Designing a nanobody against a phasin domain-containing protein

A methionine on one of the target's helices offers its flexible, nonpolar side chain to several binder residues at once, amid a surface rich in glutamates. The target is a phasin domain-containing protein from Alphaproteobacteria, possibly a single domain of it, and the binder is a 120-residue nanobody. All structures and changes in binding described here are computational predictions, not experimental observations.

Target sequence: MIDDIENMPNGDVAVQRNLRRSFSGLRDILTRLPEDRMMEAELVAEQSKAFLETASQSRVNQTMIRSASAGLRQAAERLDDVAPRVLELCRQITDQVE

Starting nanobody: QVQLQESGGGLVQPGGSLRLSCAASGSTVPRYSFGWYRQDPGKGRELVALILLIDIPKYAGSVKGRFTISRDNAKNTVYLEMSSLKPEDTAVYYCNAAQVSRSGNRRSFWGQGTQVTVSS

Co-folded model of the target and the binder:
Amino acid sequence: MIDDIENMPNGDVAVQRNLRRSFSGLRDILTRLPEDRMMEAELVAEQSKAFLETASQSRVNQTMIRSASAGLRQAAERLDDVAPRVLELCRQITDQVE
Amino acid sequence: QVQLQESGGGLVQPGGSLRLSCAASGSTVPRYSFGWYRQDPGKGRELVALILLIDIPKYAGSVKGRFTISRDNAKNTVYLEMSSLKPEDTAVYYCNAAQVSRSGNRRSFWGQGTQVTVSS
Repeated sequence: MIDDIENMPNGDVAVQRNLRRSFSGLRDILTRLPEDRMMEAELVAEQSKAFLETASQSRVNQTMIRSASAGLRQAAERLDDVAPRVLELCRQITDQVE
Repeated sequence: QVQLQESGGGLVQPGGSLRLSCAASGSTVPRYSFGWYRQDPGKGRELVALILLIDIPKYAGSVKGRFTISRDNAKNTVYLEMSSLKPEDTAVYYCNAAQVSRSGNRRSFWGQGTQVTVSS
């Protein structure tokens, strides 16, 4: 994950710092979820990786970014019943790149 | 197809340490979530530790502070560092690799297991 953030094309130090902070918060919440919600946590982790890989591409277009952002936010919404801050953090993450 | 090979199990006295390794086929470690599970005879498999994508670790309460899961993408290997081992930790330990599709389908693959015995 750290490599993906550092390799983003527009290498803005403030964007990188904000992303690290938001992902740290996301990690803290996901590690505390009950075991019967682990599939939703796995999906958020998978979509987070997919988002970072998309955002790290040279010449990424906005359609690709919006699609990856939607995937991450949709995964986060599955946890709104027990951890609504997951969606809040995912919105912060996607706003840094959109 | 993912293939997993566990190693590092053995016999150890209470209070001892072991390091389990799970070698994965191909370049699978960066693409999968990994977990360690353990099983007593006649029981189901119990989660011990997970490491999800974006480096999110989770631990069973009984092992927090004593076990550490990690991954090494360059060596395509996942580790479980076990310390302060207790007789209750005696089990067959299994490595599991998993992915969840956007449609919610989960695929997982298991190793054949490695025995850990903690005996006074």

Numbering runs sequentially along each chain and follows no antibody scheme. The methionine is target M38, met by binder L50, L52 and K58 of CDR2. The rest of that loop reaches target R27, L30, T31, A45 and their neighbors, while binder V100 and R106 of CDR3 lie against target M39 and E42. Each variant is built on the baseline, the best design so far, and compared with it.

L52I, in CDR2, is strongly disfavored by the calculation. The binder's leucine rests on target M38, A41 and E42, whereas the isoleucine variant has no reliable pose. The two side chains are equally large and similarly nonpolar, so the likely difficulty is isoleucine's branch next to the backbone.

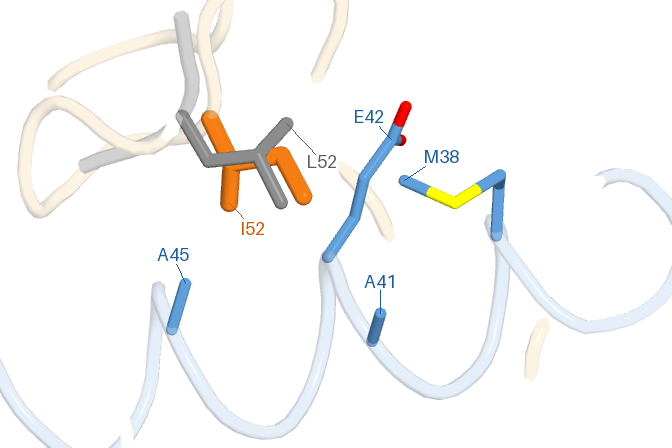
Binder L52I near target M38, A41, E42 and A45, with the old side chain in gray, the new one in orange and target residues in blue. These views use one predicted model apiece and draw its polar contacts as dashes; the text follows the consensus of the predictions, so the two can differ.

The calculation also strongly disfavors I56Q in CDR2. Binder I56 lies against target R27, L30 and T31, and with glutamine the model cannot place the nanobody with confidence. A polar amide is probably a poor partner for the leucine and the carbon portions of its neighbors.

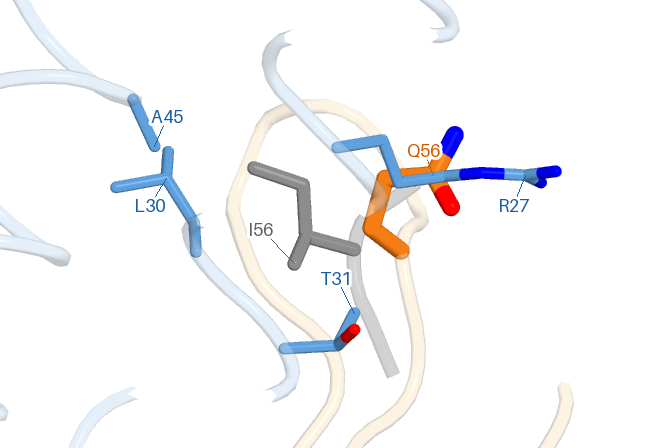
Binder I56Q, laid onto the baseline pose, with target R27, L30, T31 and A45.

A98L, at the base of CDR3, is disfavored by a wide margin. The binder's alanine only grazes target E42 and E46, yet leucine leaves no dependable complex. There may be too little room for it, either against the target or beneath the loop.

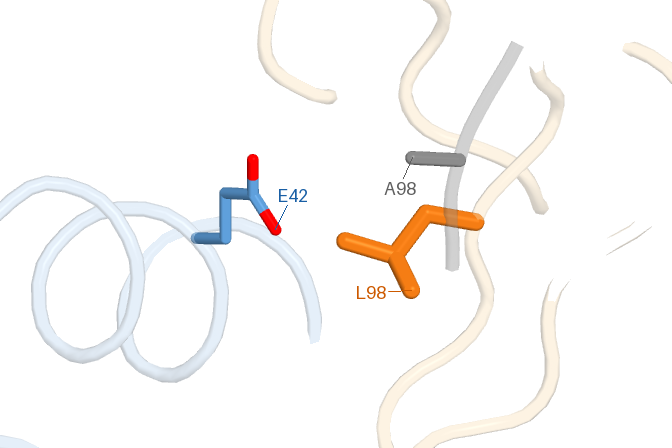
Binder A98L beside target E42.

With L52Y, the calculation is about neutral. The tyrosine keeps the leucine's contacts with target A41 and E42 and trades M38 for A45. Binder L47 takes up contact with M38, and binder R31 gains a salt bridge to target E53. Position 52 thus appears to accept a larger side chain, but leucine stays in the baseline.

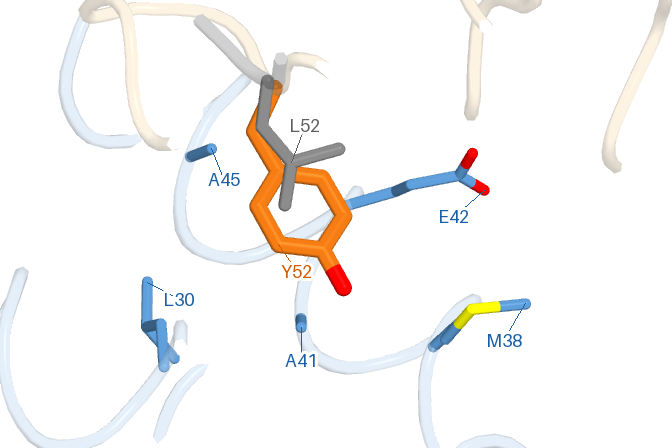
Binder L52Y with target L30, M38, A41, E42 and A45.

The CDR2 pair I54F and D55K is disfavored. Binder I54 touches target M1, F23, A45 and S48. Phenylalanine keeps M1 and S48, gives up F23 and A45, reaches K49 and makes a backbone hydrogen bond to R27. Binder position 55 stays peripheral, though its reversed charge lies near target R27. Binder K58 loses its packing against target T31, while binder R31 gains salt bridges to target E46 and E53, and binder S33 a hydrogen bond to target E42. These polar gains may not repay the altered packing, but the two substitutions cannot be judged separately.

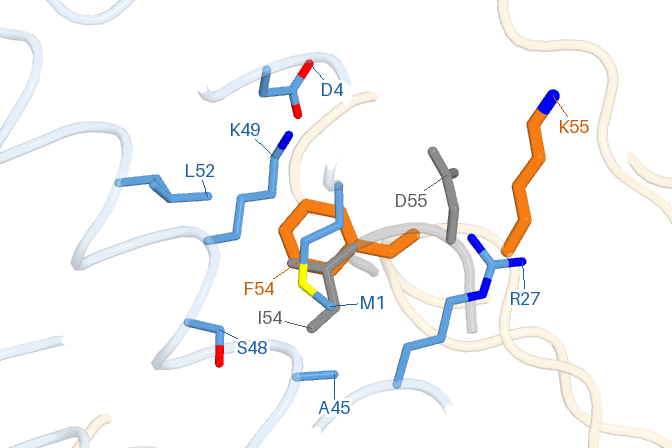
Binder I54F, from the I54F and D55K variant, with target M1, D4, R27, A45, S48, K49 and L52.

I56E is heavily disfavored by the calculation. The isoleucine's fit against target R27, L30 and T31 gives way to an uncertain pose. Although glutamate could in principle pair with R27, this result and that of glutamine suggest the spot needs nonpolar surface.

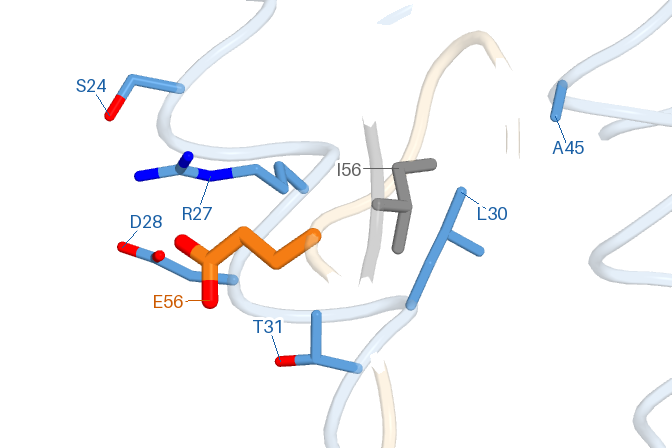
Binder I56E, superposed on the baseline pose, with target S24, R27, D28, L30, T31 and A45.

In CDR3, V100T is disfavored. Threonine preserves the backbone hydrogen bond to target E46 but loses valine's packing against M39, E42 and L43, and binder I54 slips off target F23. Since the two side chains have nearly the same shape, exchanging a methyl for a hydroxyl is the probable cost.

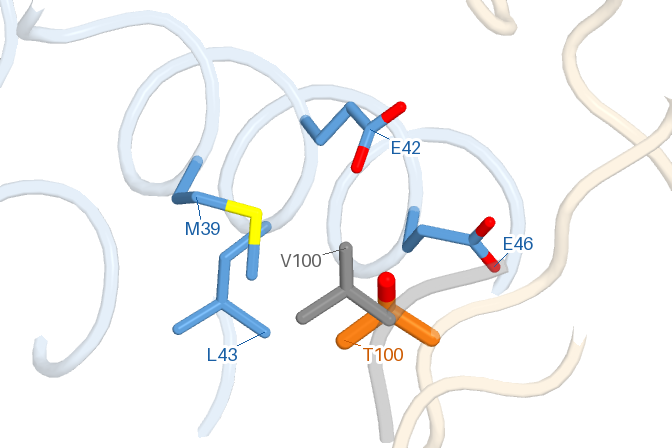
Binder V100T with target M39, E42, L43 and E46.

Together, L53T in CDR2 and R106Y in CDR3 are strongly disfavored. In the baseline, binder L53 covers target A45 and E46, and binder R106 lies along target M39 and forms a salt bridge with E42. The variant has no trustworthy pose. It removes both a nonpolar contact and a positive charge, and either could matter.

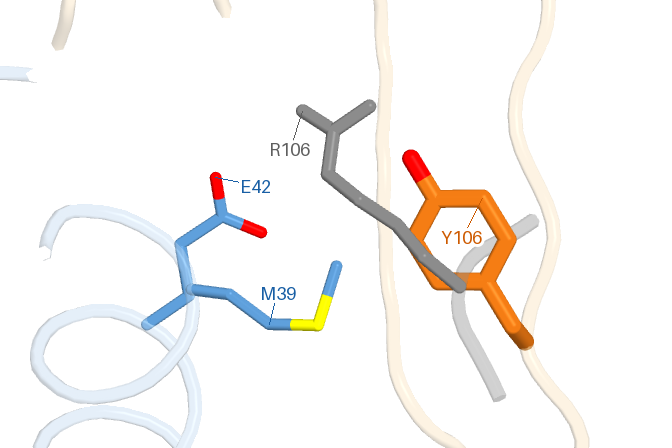
Binder R106Y, laid onto the baseline pose, with target M39 and E42.

The calculation strongly disfavors L53Y on its own. The leucine's contact with target A45 and E46 is not replaced by any well-defined arrangement. A rigid, polar-tipped ring may suit this stretch of helix less well than a medium-sized aliphatic side chain.

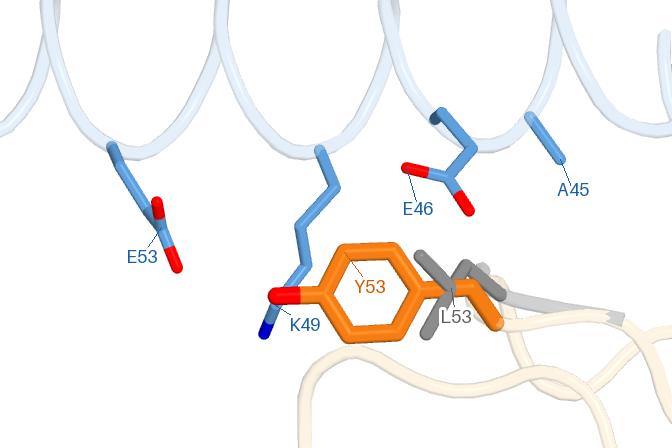
Binder L53Y, placed on the baseline pose, with target A45, E46, K49 and E53.

P30I in CDR1, combined with V100T, is disfavored. The binder's proline just brushes target K49, whereas isoleucine meets target D3. Binder T100 touches and hydrogen-bonds to target E46 but again lacks valine's contacts with M39, E42 and L43. Binder I54 also loses target F23 and S48, and binder R106 loses target M39. The outcome resembles V100T alone, so P30I provides no evident rescue.

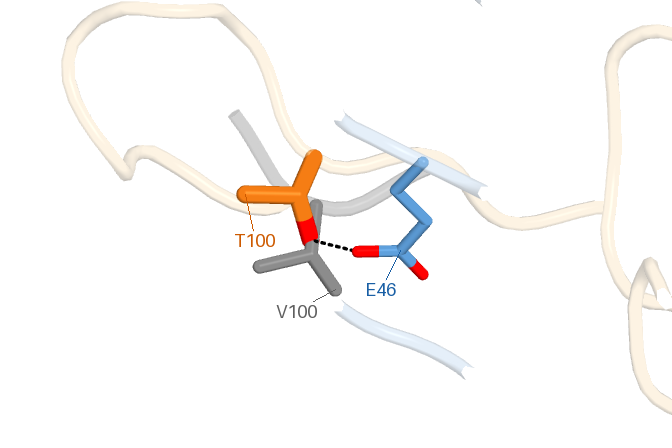
Binder V100T beside target E46, with the baseline binder laid onto the new pose.

L52R is sharply disfavored. The leucine's packing on target M38, A41 and E42 is replaced by no convincing pose, despite the acidic residues nearby. Tyrosine is tolerated here, so bulk alone is an unlikely cause, and burying a charge against M38 and A41 is a more plausible one.

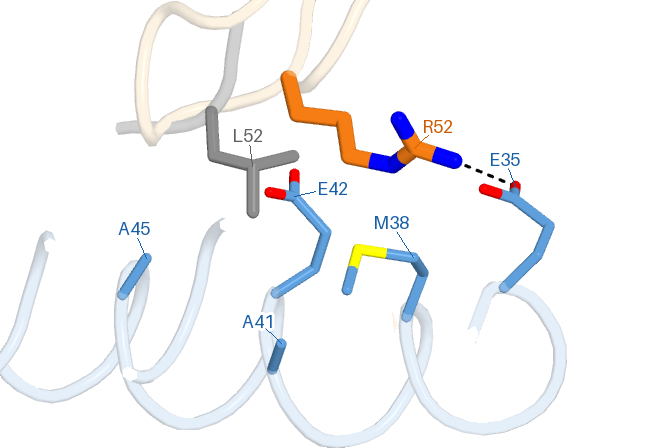
Binder L52R with target E35, M38, A41, E42 and A45.

Q99L, in CDR3, is favored by the calculation and becomes the baseline. The glutamine hardly reaches target E46, and the leucine makes no lasting target contact. Binder R31 gains the salt bridge to target E53, while binder R106 loses its packing on target M39. That bridge also appears in neutral and disfavored variants, so the contacts do not account for the gain. An effect on the shape of CDR3 is possible.

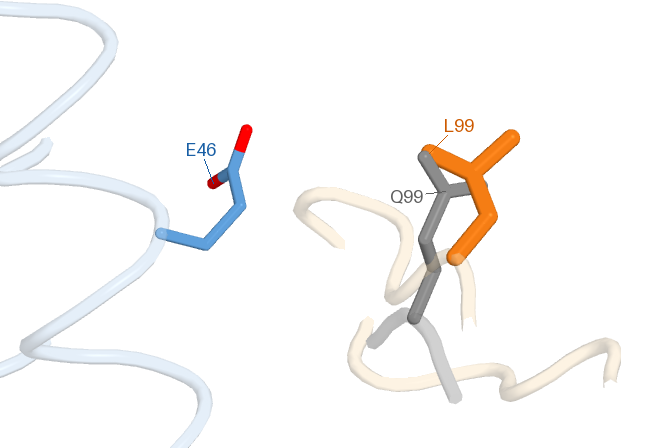
Binder Q99L near target E46.

K58A in CDR2, paired with R106L, is strongly disfavored. In the new baseline, binder K58 hydrogen-bonds to the backbone of target L30, T31 and L33 and lies against T31 and M38, while binder R106 pairs with target E42. Neither replacement can make those side-chain bonds, and the pose becomes unreliable. The lysine seems to cap the end of a target helix, where backbone carbonyls are exposed, but its share of the loss is not isolated.

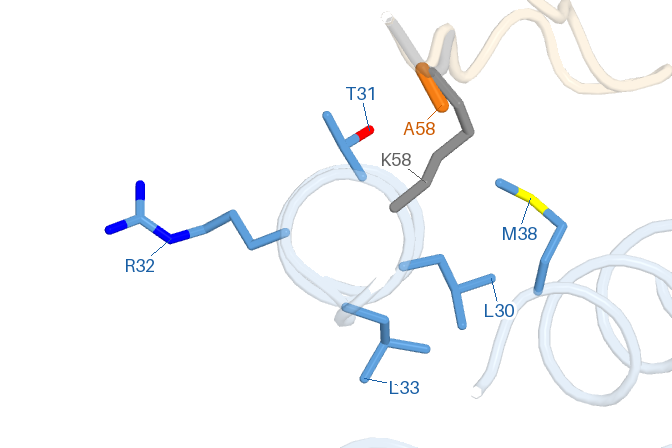
Binder K58A, laid onto the baseline pose, with target L30, T31, R32, L33 and M38.

For P57G, in CDR2, the calculation is strongly unfavorable. Proline and glycine both only skim target T31. Binder K58 loses its hydrogen bond to the backbone of target L30, and binder V100 regains contact with target L43. These shifts seem too small to explain the result. Glycine may loosen a backbone that proline holds steady between binder I56 and K58.

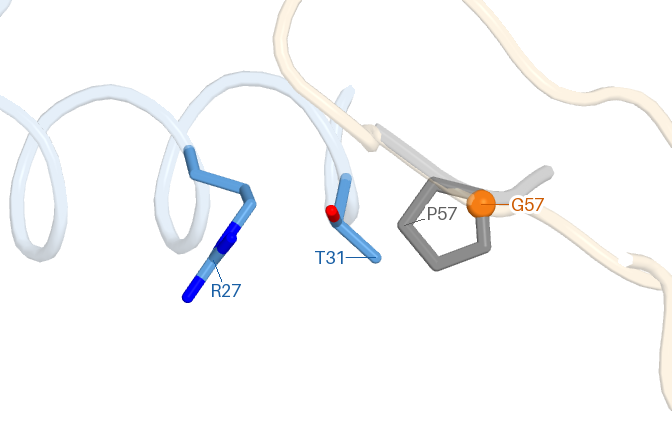
Binder P57G with target R27 and T31.

Y59L in CDR2 with S101N in CDR3 is neither favored nor disfavored, and neither substitution is kept. Both positions remain at the fringe, near target E35 and L43 respectively. Binder P57 gains a backbone hydrogen bond to target T31, binder V100 touches target L43, and binder K58 loses its bond to target L30. That loss is shared with P57G, so it is unlikely to be decisive by itself.

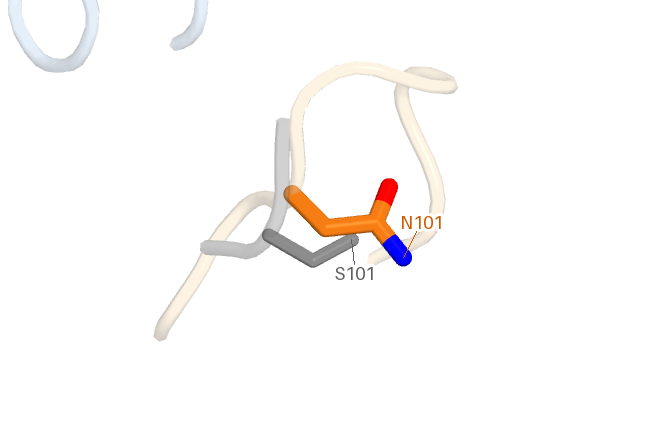
Binder S101N, with no target residue close enough to be drawn.

I56V with G104L is favored by the calculation, and both substitutions are carried forward. Valine retains isoleucine's contacts with target R27, L30 and T31. In CDR3, where glycine scarcely meets target M39 and L43, leucine settles against M39, E40, L43 and R78. Binder V100 recovers its backbone hydrogen bond to target E46, and binder R102 hydrogen-bonds to target Q47 and makes a backbone hydrogen bond with R78. The added packing makes G104L the likelier contributor, although neither substitution is tested alone.

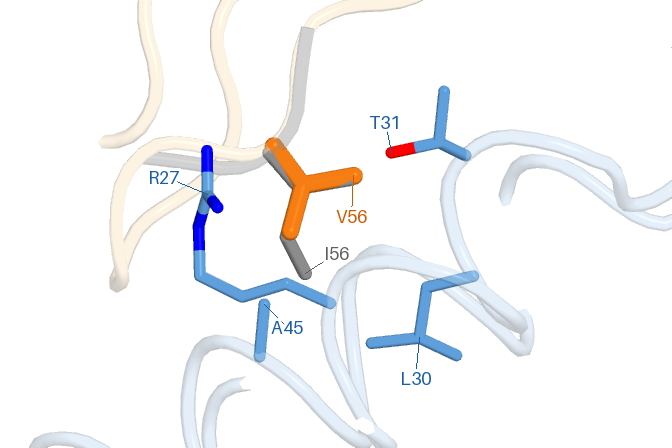
Binder I56V with target R27, L30, T31 and A45.

The best design overall carries I56V, Q99L and G104L. The calculation strongly favors it over the starting nanobody and models its interface with confidence.

Final nanobody: QVQLQESGGGLVQPGGSLRLSCAASGSTVPRYSFGWYRQDPGKGRELVALILLIDVPKYAGSVKGRFTISRDNAKNTVYLEMSSLKPEDTAVYYCNAALVSRSLNRRSFWGQGTQVTVSS

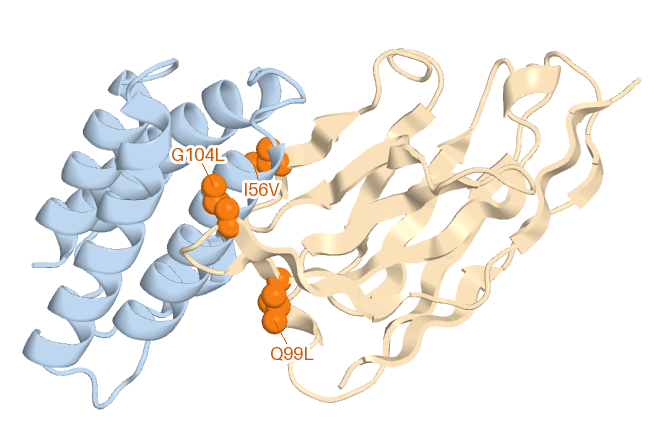
The final complex, with the target in pale blue, the binder in pale orange and side chains that differ from the start as orange spheres.

Against this target, the predictions favor a mostly aliphatic CDR2 supported by CDR3 packing. Binder position 52, over target A41 and E42, takes leucine or tyrosine, and position 53 does best with leucine against target A45 and E46. Position 54 retains isoleucine near target A45 and S48, and position 56 suits isoleucine or valine against target R27, L30 and T31. Proline is preferred at 57. In CDR3, the favored design has alanine at 98, leucine at 99, valine at 100 and leucine at 104, the last covering target M39 and L43. Binder K58, bonded to the target backbone, and binder R106, paired with target E42, are worth keeping, though each is only replaced alongside another substitution.

The predictions argue against isoleucine or arginine at binder position 52, tyrosine at 53, glutamine or glutamate at 56, glycine at 57, added bulk at 98 and threonine at 100. Even on this charged surface, they give no support to trading a nonpolar contact for a possible salt bridge.